# Substitutions in a minibinder against an XRE family transcriptional regulator

The target is a transcriptional regulator of the XRE family. Its site spans helices bearing leucine and alanine, strands with charged and aromatic residues, and a proline-rich loop.

Target sequence: MSLSLRDLAERSGVSAPMLSQVERGETSPTLQVAAKIAAGLDLRLSQLLRLDESGSVTVVKAGEGRRGGTAEGGHRFEVLTAPLPGQRAELSRHELKPGARTGREGDPPMHEPGSRETALVEHGTVVLVVDTERHELSAGDCVTFDADLPHHFENPGPDDAALLAVLSAGLRRS

Starting minibinder, 67 residues: MKELFLRVAKFLYNEFKKNGEKKKAKLAKKYIKKAKRDFDSMLFTEYDQIKYIRTFLKQMGFKVPDQ

All structures and binding outcomes here are computed predictions, not experimental measurements. Each candidate alters the binder and is compared with the running best, initially the starting design.

## 1. What does tyrosine in place of Lys34 do?

The candidate ranks about the same and is set aside. In the binder's second helix, lysine lies against target Asp107, Pro108 and Met110, forming a salt bridge with the aspartate. Tyrosine keeps these neighbors without the bridge, so its ring may just offset that loss.

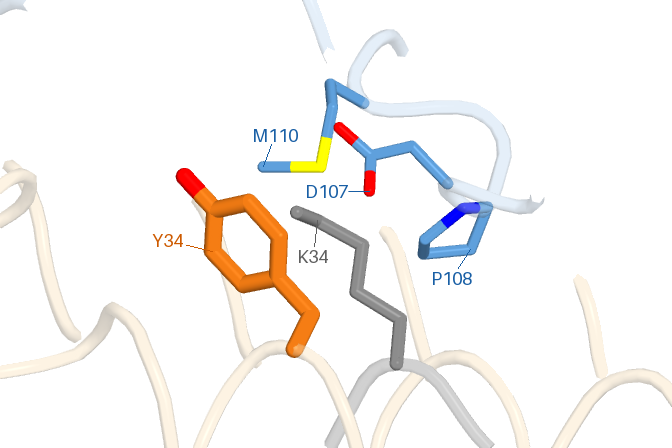
Tyrosine (orange) in place of binder Lys34 (gray), with target Asp107, Pro108 and Met110 (blue). In every panel, a dashed line is a polar contact in that particular model; the description keeps to bonds found in a majority of the models.

## 2. What about tryptophan in place of Lys34?

It ranks higher and becomes the running best. Tryptophan also gives up the salt bridge, but its larger ring system may cover target Asp107, Pro108 and Met110 more fully. Nearby, binder Asp38 and Ser41 gain hydrogen bonds to the target backbone.

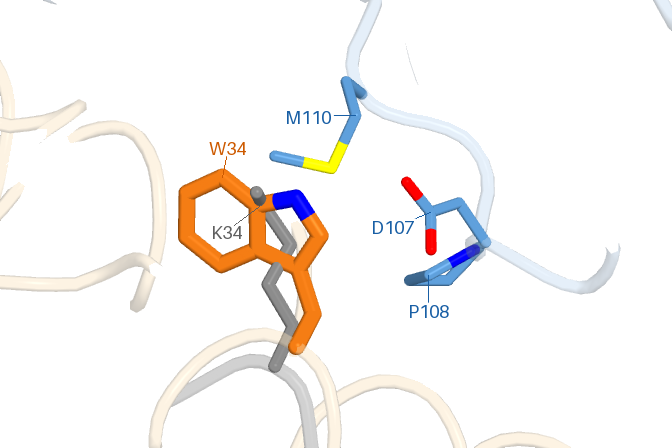
Tryptophan in place of Lys34, with target Asp107, Pro108 and Met110.

## 3. How does glutamine in place of Phe44 fare?

This candidate ranks far better and is carried forward. Phenylalanine, in a binder loop, rests on target Arg67, whereas glutamine only grazes Arg67 and Gly68. A polar side chain may suit this spot, but the contacts do not explain so large a gain.

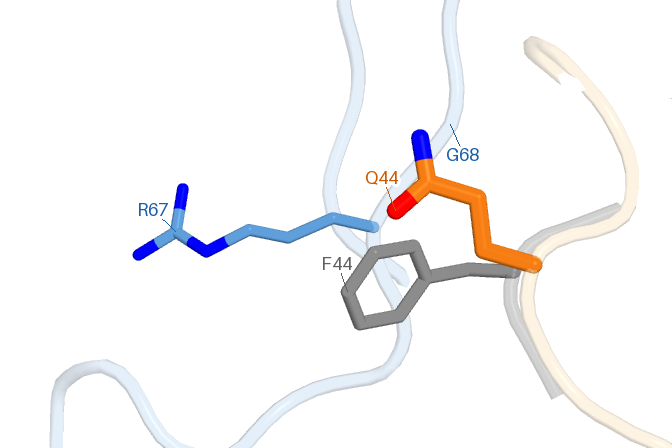
Glutamine in place of Phe44, with target Arg67 and Gly68.

## 4. What follows from aspartate in place of Glu46 and isoleucine in place of Leu57?

The ranking hardly moves, and neither third-helix substitution is kept. Aspartate trades glutamate's salt bridge with target Arg44 for one with Arg11 and loses contact with Leu48. Isoleucine meets target Ala38, as leucine does.

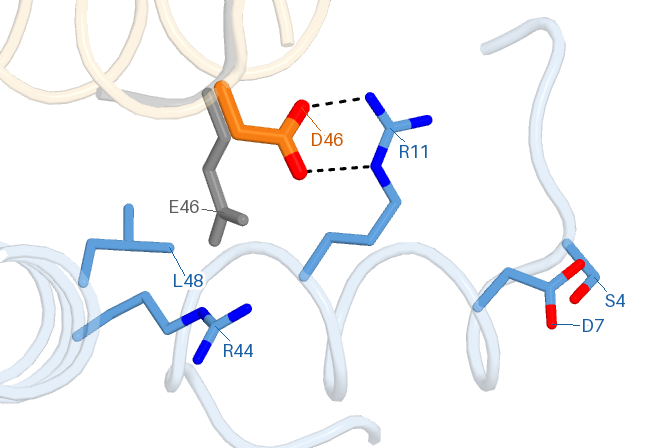
Aspartate in place of Glu46, with target Asp7, Arg11, Arg44 and Leu48.

## 5. What happens with tyrosine in place of Trp34?

The substitution is computed to be unfavorable, so tryptophan stays. Both rings touch target Asp107, Pro108 and Met110, suggesting that the extent of coverage matters.

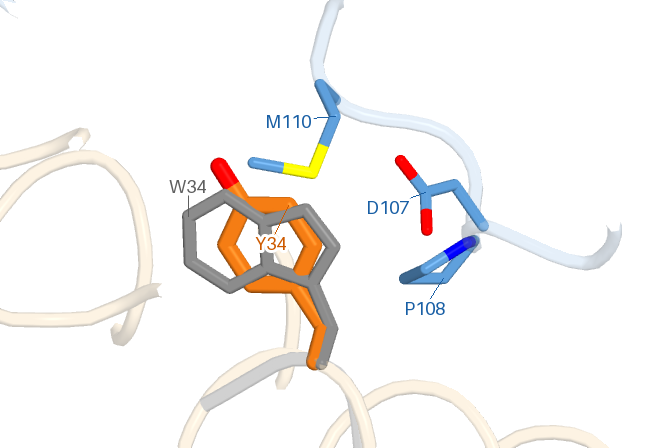
Tyrosine in place of Trp34, with target Asp107, Pro108 and Met110.

## 6. How does leucine in place of Tyr31 compare?

It ranks far lower and is dropped. From the second helix, tyrosine sits against target Pro108 and Pro109 and hydrogen-bonds to the Pro109 backbone. Leucine reaches only Pro108, and the missing ring and hydroxyl probably account for the fall.

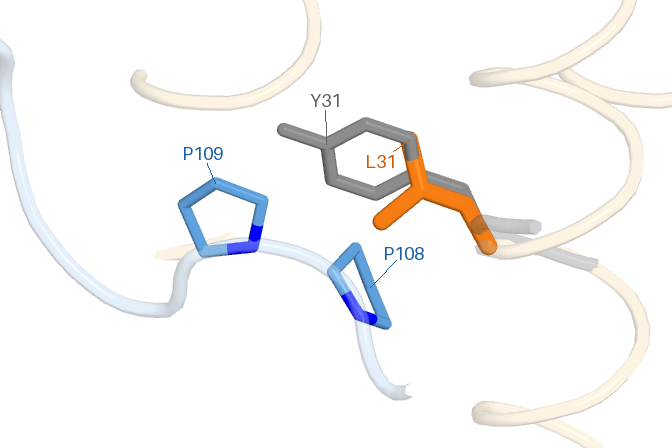
Leucine in place of Tyr31, with target Pro108 and Pro109.

## 7. What is the effect of alanine in place of Arg37?

The candidate ranks worse, and arginine remains in the second helix. Alanine loses the salt bridge to target Asp107 and most contact with target Arg104. Those interactions seem to outweigh any repulsion between the two arginines.

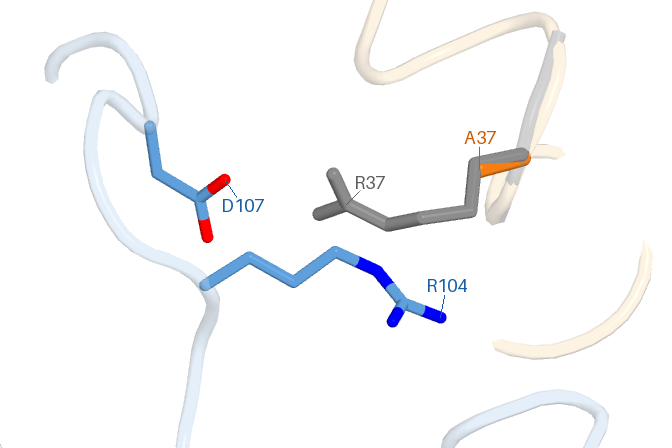
Alanine in place of Arg37, with target Arg104 and Asp107.

## 8. What does lysine in place of Glu3 do?

The rank is essentially unchanged, and the running best stands. Either side chain touches target Glu23 from the first helix without forming a salt bridge, which may be why reversing the charge matters little.

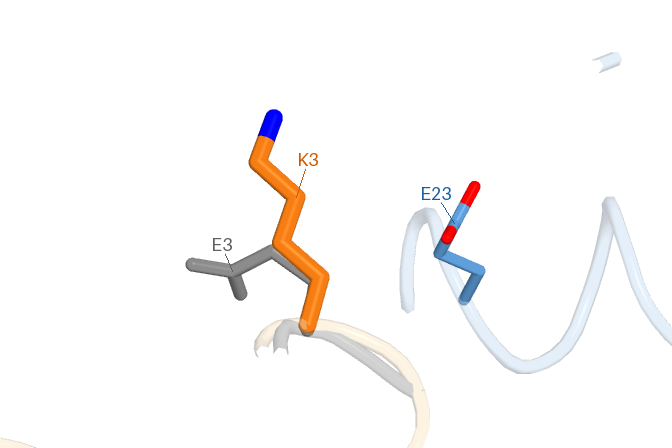
Lysine in place of Glu3, with target Glu23.

## 9. What about glutamate in place of Arg7?

This substitution is computed to be favorable and joins the running best. Arginine, in the first helix, leans on target Val22, Glu23 and Gly25, while glutamate merely brushes target Ser15 and Leu19. Other contacts along the helix shift, but none clearly explains the gain.

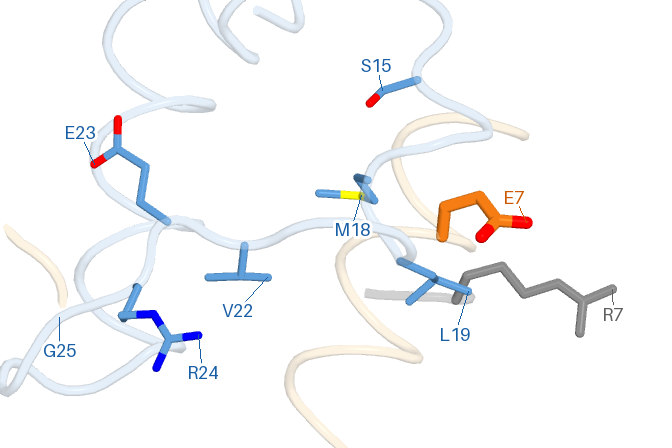
Glutamate in place of Arg7, with target Ser15, Leu19, Val22, Glu23 and Gly25.

## 10. How does aspartate in place of Met42 fare?

It ranks far worse and is discarded. Methionine, in the second helix, nestles against target Gly69, Thr70 and Phe77, whereas aspartate scarcely reaches Gly69. A short, charged side chain probably cannot replace that nonpolar packing.

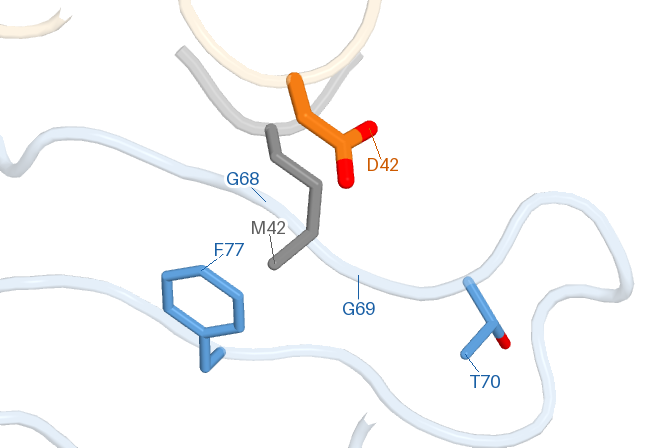
Aspartate in place of Met42, with target Gly69, Thr70 and Phe77.

## 11. What happens with isoleucine in place of Thr55?

The candidate ranks about level, so threonine stays in the third helix. Isoleucine keeps the contact with target His111 and adds Glu112, where a nonpolar side chain may have little to offer.

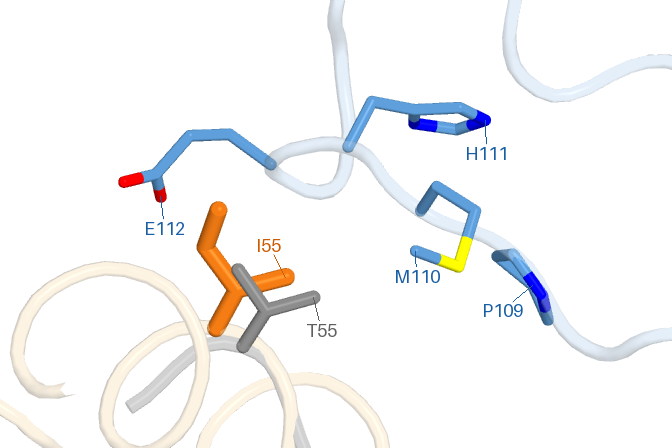
Isoleucine in place of Thr55, with target His111 and Glu112.

## 12. What comes of glutamate in place of Tyr47 and isoleucine in place of Gln67?

The pair ranks lower and is not kept. In the third helix, glutamate loses tyrosine's contact with target Arg66 and puts a charge beside nonpolar Leu45 and Pro83. At the binder's end, isoleucine forfeits hydrogen bonds to target Asp42 and Ser46. Either substitution could be responsible.

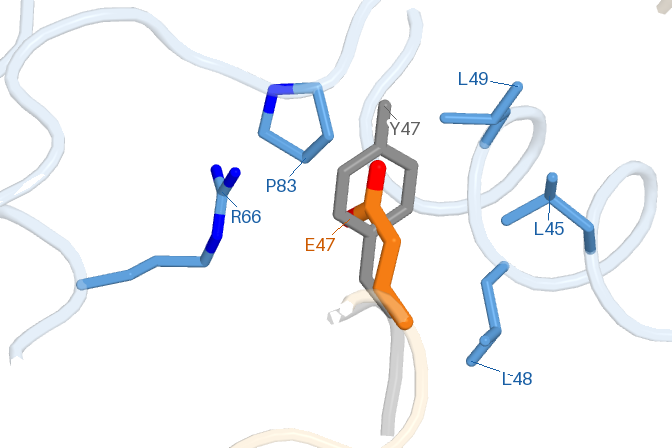
Glutamate in place of Tyr47, with target Leu45, Arg66 and Pro83.

## 13. How does tyrosine in place of Trp34 compare now that the binder carries Glu7?

It ranks far lower, and tryptophan is retained. Here tryptophan touches target Asp107 and Met110, and tyrosine adds Pro108, so local contacts do not explain the large drop. Changed packing along the binder's first helix may contribute.

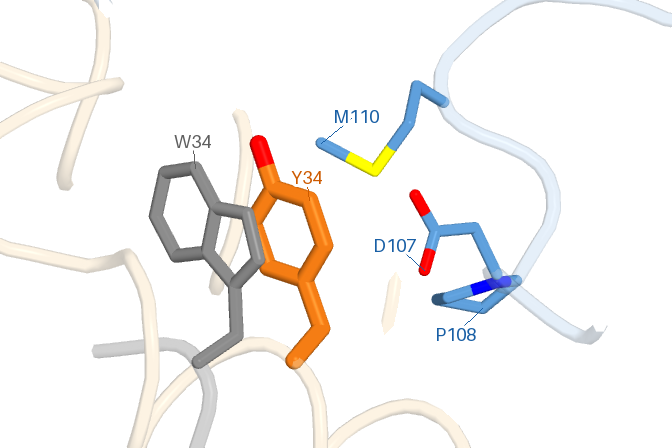
Tyrosine in place of Trp34, with target Asp107, Pro108 and Met110.

## 14. What is the effect of aspartate in place of Tyr52?

The substitution is computed to be strongly unfavorable and is dropped. Tyrosine reaches from the third helix to target Met110, while aspartate makes no lasting target contact. The methionine likely prefers an aromatic neighbor to a small, charged one.

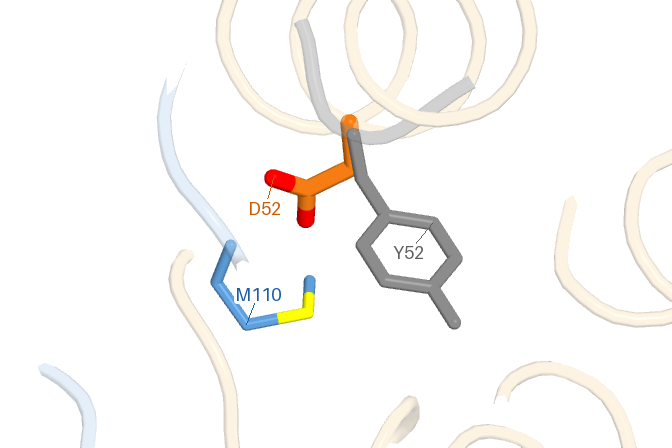
Aspartate in place of Tyr52, with target Met110.

## 15. What follows from phenylalanine in place of Tyr52 and tryptophan in place of Gln59?

Together they rank higher, giving a new running best. Phenylalanine preserves the contact with target Met110. Tryptophan, further along the third helix, keeps glutamine's contacts with target Pro109 and Pro113 and its hydrogen bond to the His111 backbone, and also reaches Asp148. Broader packing may help, though neither substitution can be credited alone.

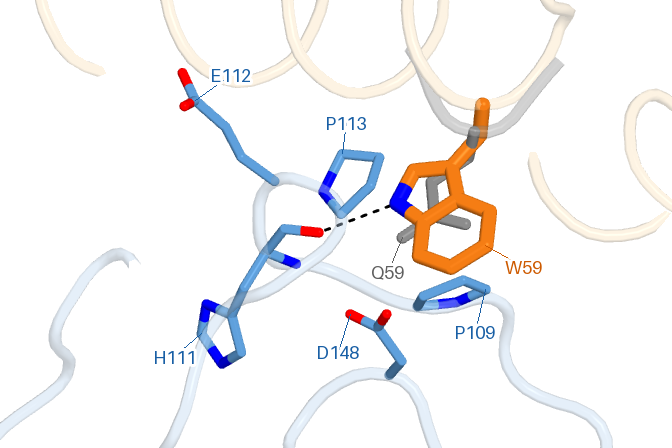
Tryptophan in place of Gln59, with target Pro109, His111, Pro113 and Asp148.

## 16. What does phenylalanine in place of Tyr47 do?

The candidate ranks much the same, and tyrosine stays. Both rings lie against target Leu45, Leu49, Arg66 and Pro83, so the hydroxyl appears dispensable.

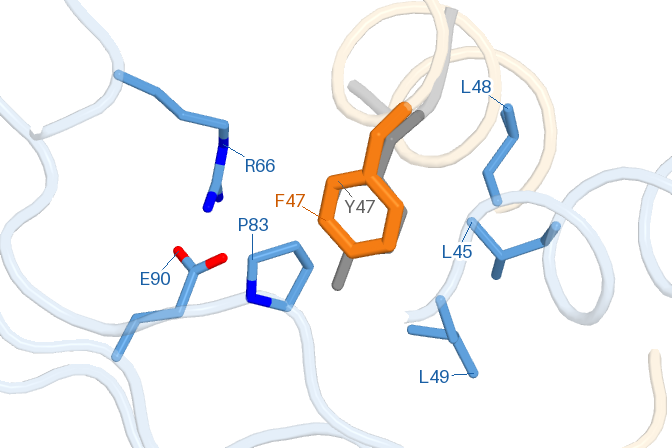
Phenylalanine in place of Tyr47, with target Leu45, Leu49, Arg66 and Pro83.

## 17. How does isoleucine in place of Ser41 fare?

It ranks worse and is set aside. Serine's side chain, in the second helix, hydrogen-bonds to the backbone of target Gly69 and Ala71. Isoleucine retains the backbone-to-backbone bond with Gly69 and lies against Gly69, Thr70 and Ala71, but this packing apparently cannot replace the hydroxyl.

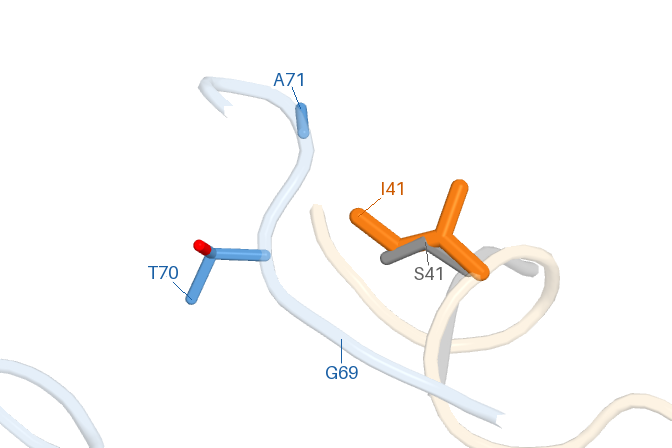
Isoleucine in place of Ser41, with target Gly69, Thr70 and Ala71.

## Which design ranks best overall?

Candidate 15 does, ranking far higher than the start, with a confidently predicted interface. It carries glutamate in place of Arg7, tryptophan in place of Lys34, glutamine in place of Phe44, phenylalanine in place of Tyr52 and tryptophan in place of Gln59.

Final sequence: MKELFLEVAKFLYNEFKKNGEKKKAKLAKKYIKWAKRDFDSMLQTEYDQIKFIRTFLKWMGFKVPDQ

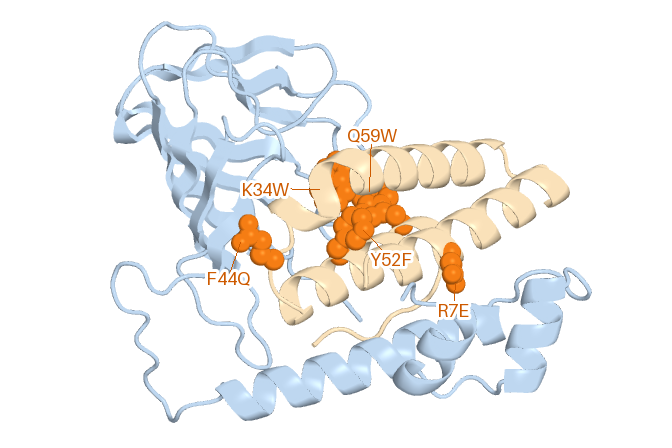
The final complex, with the target pale blue, the binder pale orange and side chains that differ from the start as orange spheres.

## What does this target want from a binder?

The predictions favor aromatic side chains around the target loop from Asp107 to Pro113. The binder supplies a hydrogen-bonding tyrosine at 31, tryptophan at 34 and a ring at 52, with Arg37 adding a salt bridge. Tryptophan at 59 is favored together with phenylalanine at 52.

Near target Arg66 to Ala71, the predictions favor a small hydrogen-bonding serine at binder position 41, methionine at 42 and glutamine over phenylalanine at 44. Either tyrosine or phenylalanine serves at 47, against the target's leucines. In the first helix, glutamate is preferred to arginine at 7, for unclear reasons.

The predictions chiefly advise against aspartate at binder positions 42 and 52, leucine at 31 and tyrosine in place of Trp34. Giving up the polar interactions of binder Arg37 or Ser41 is also computed to be unfavorable.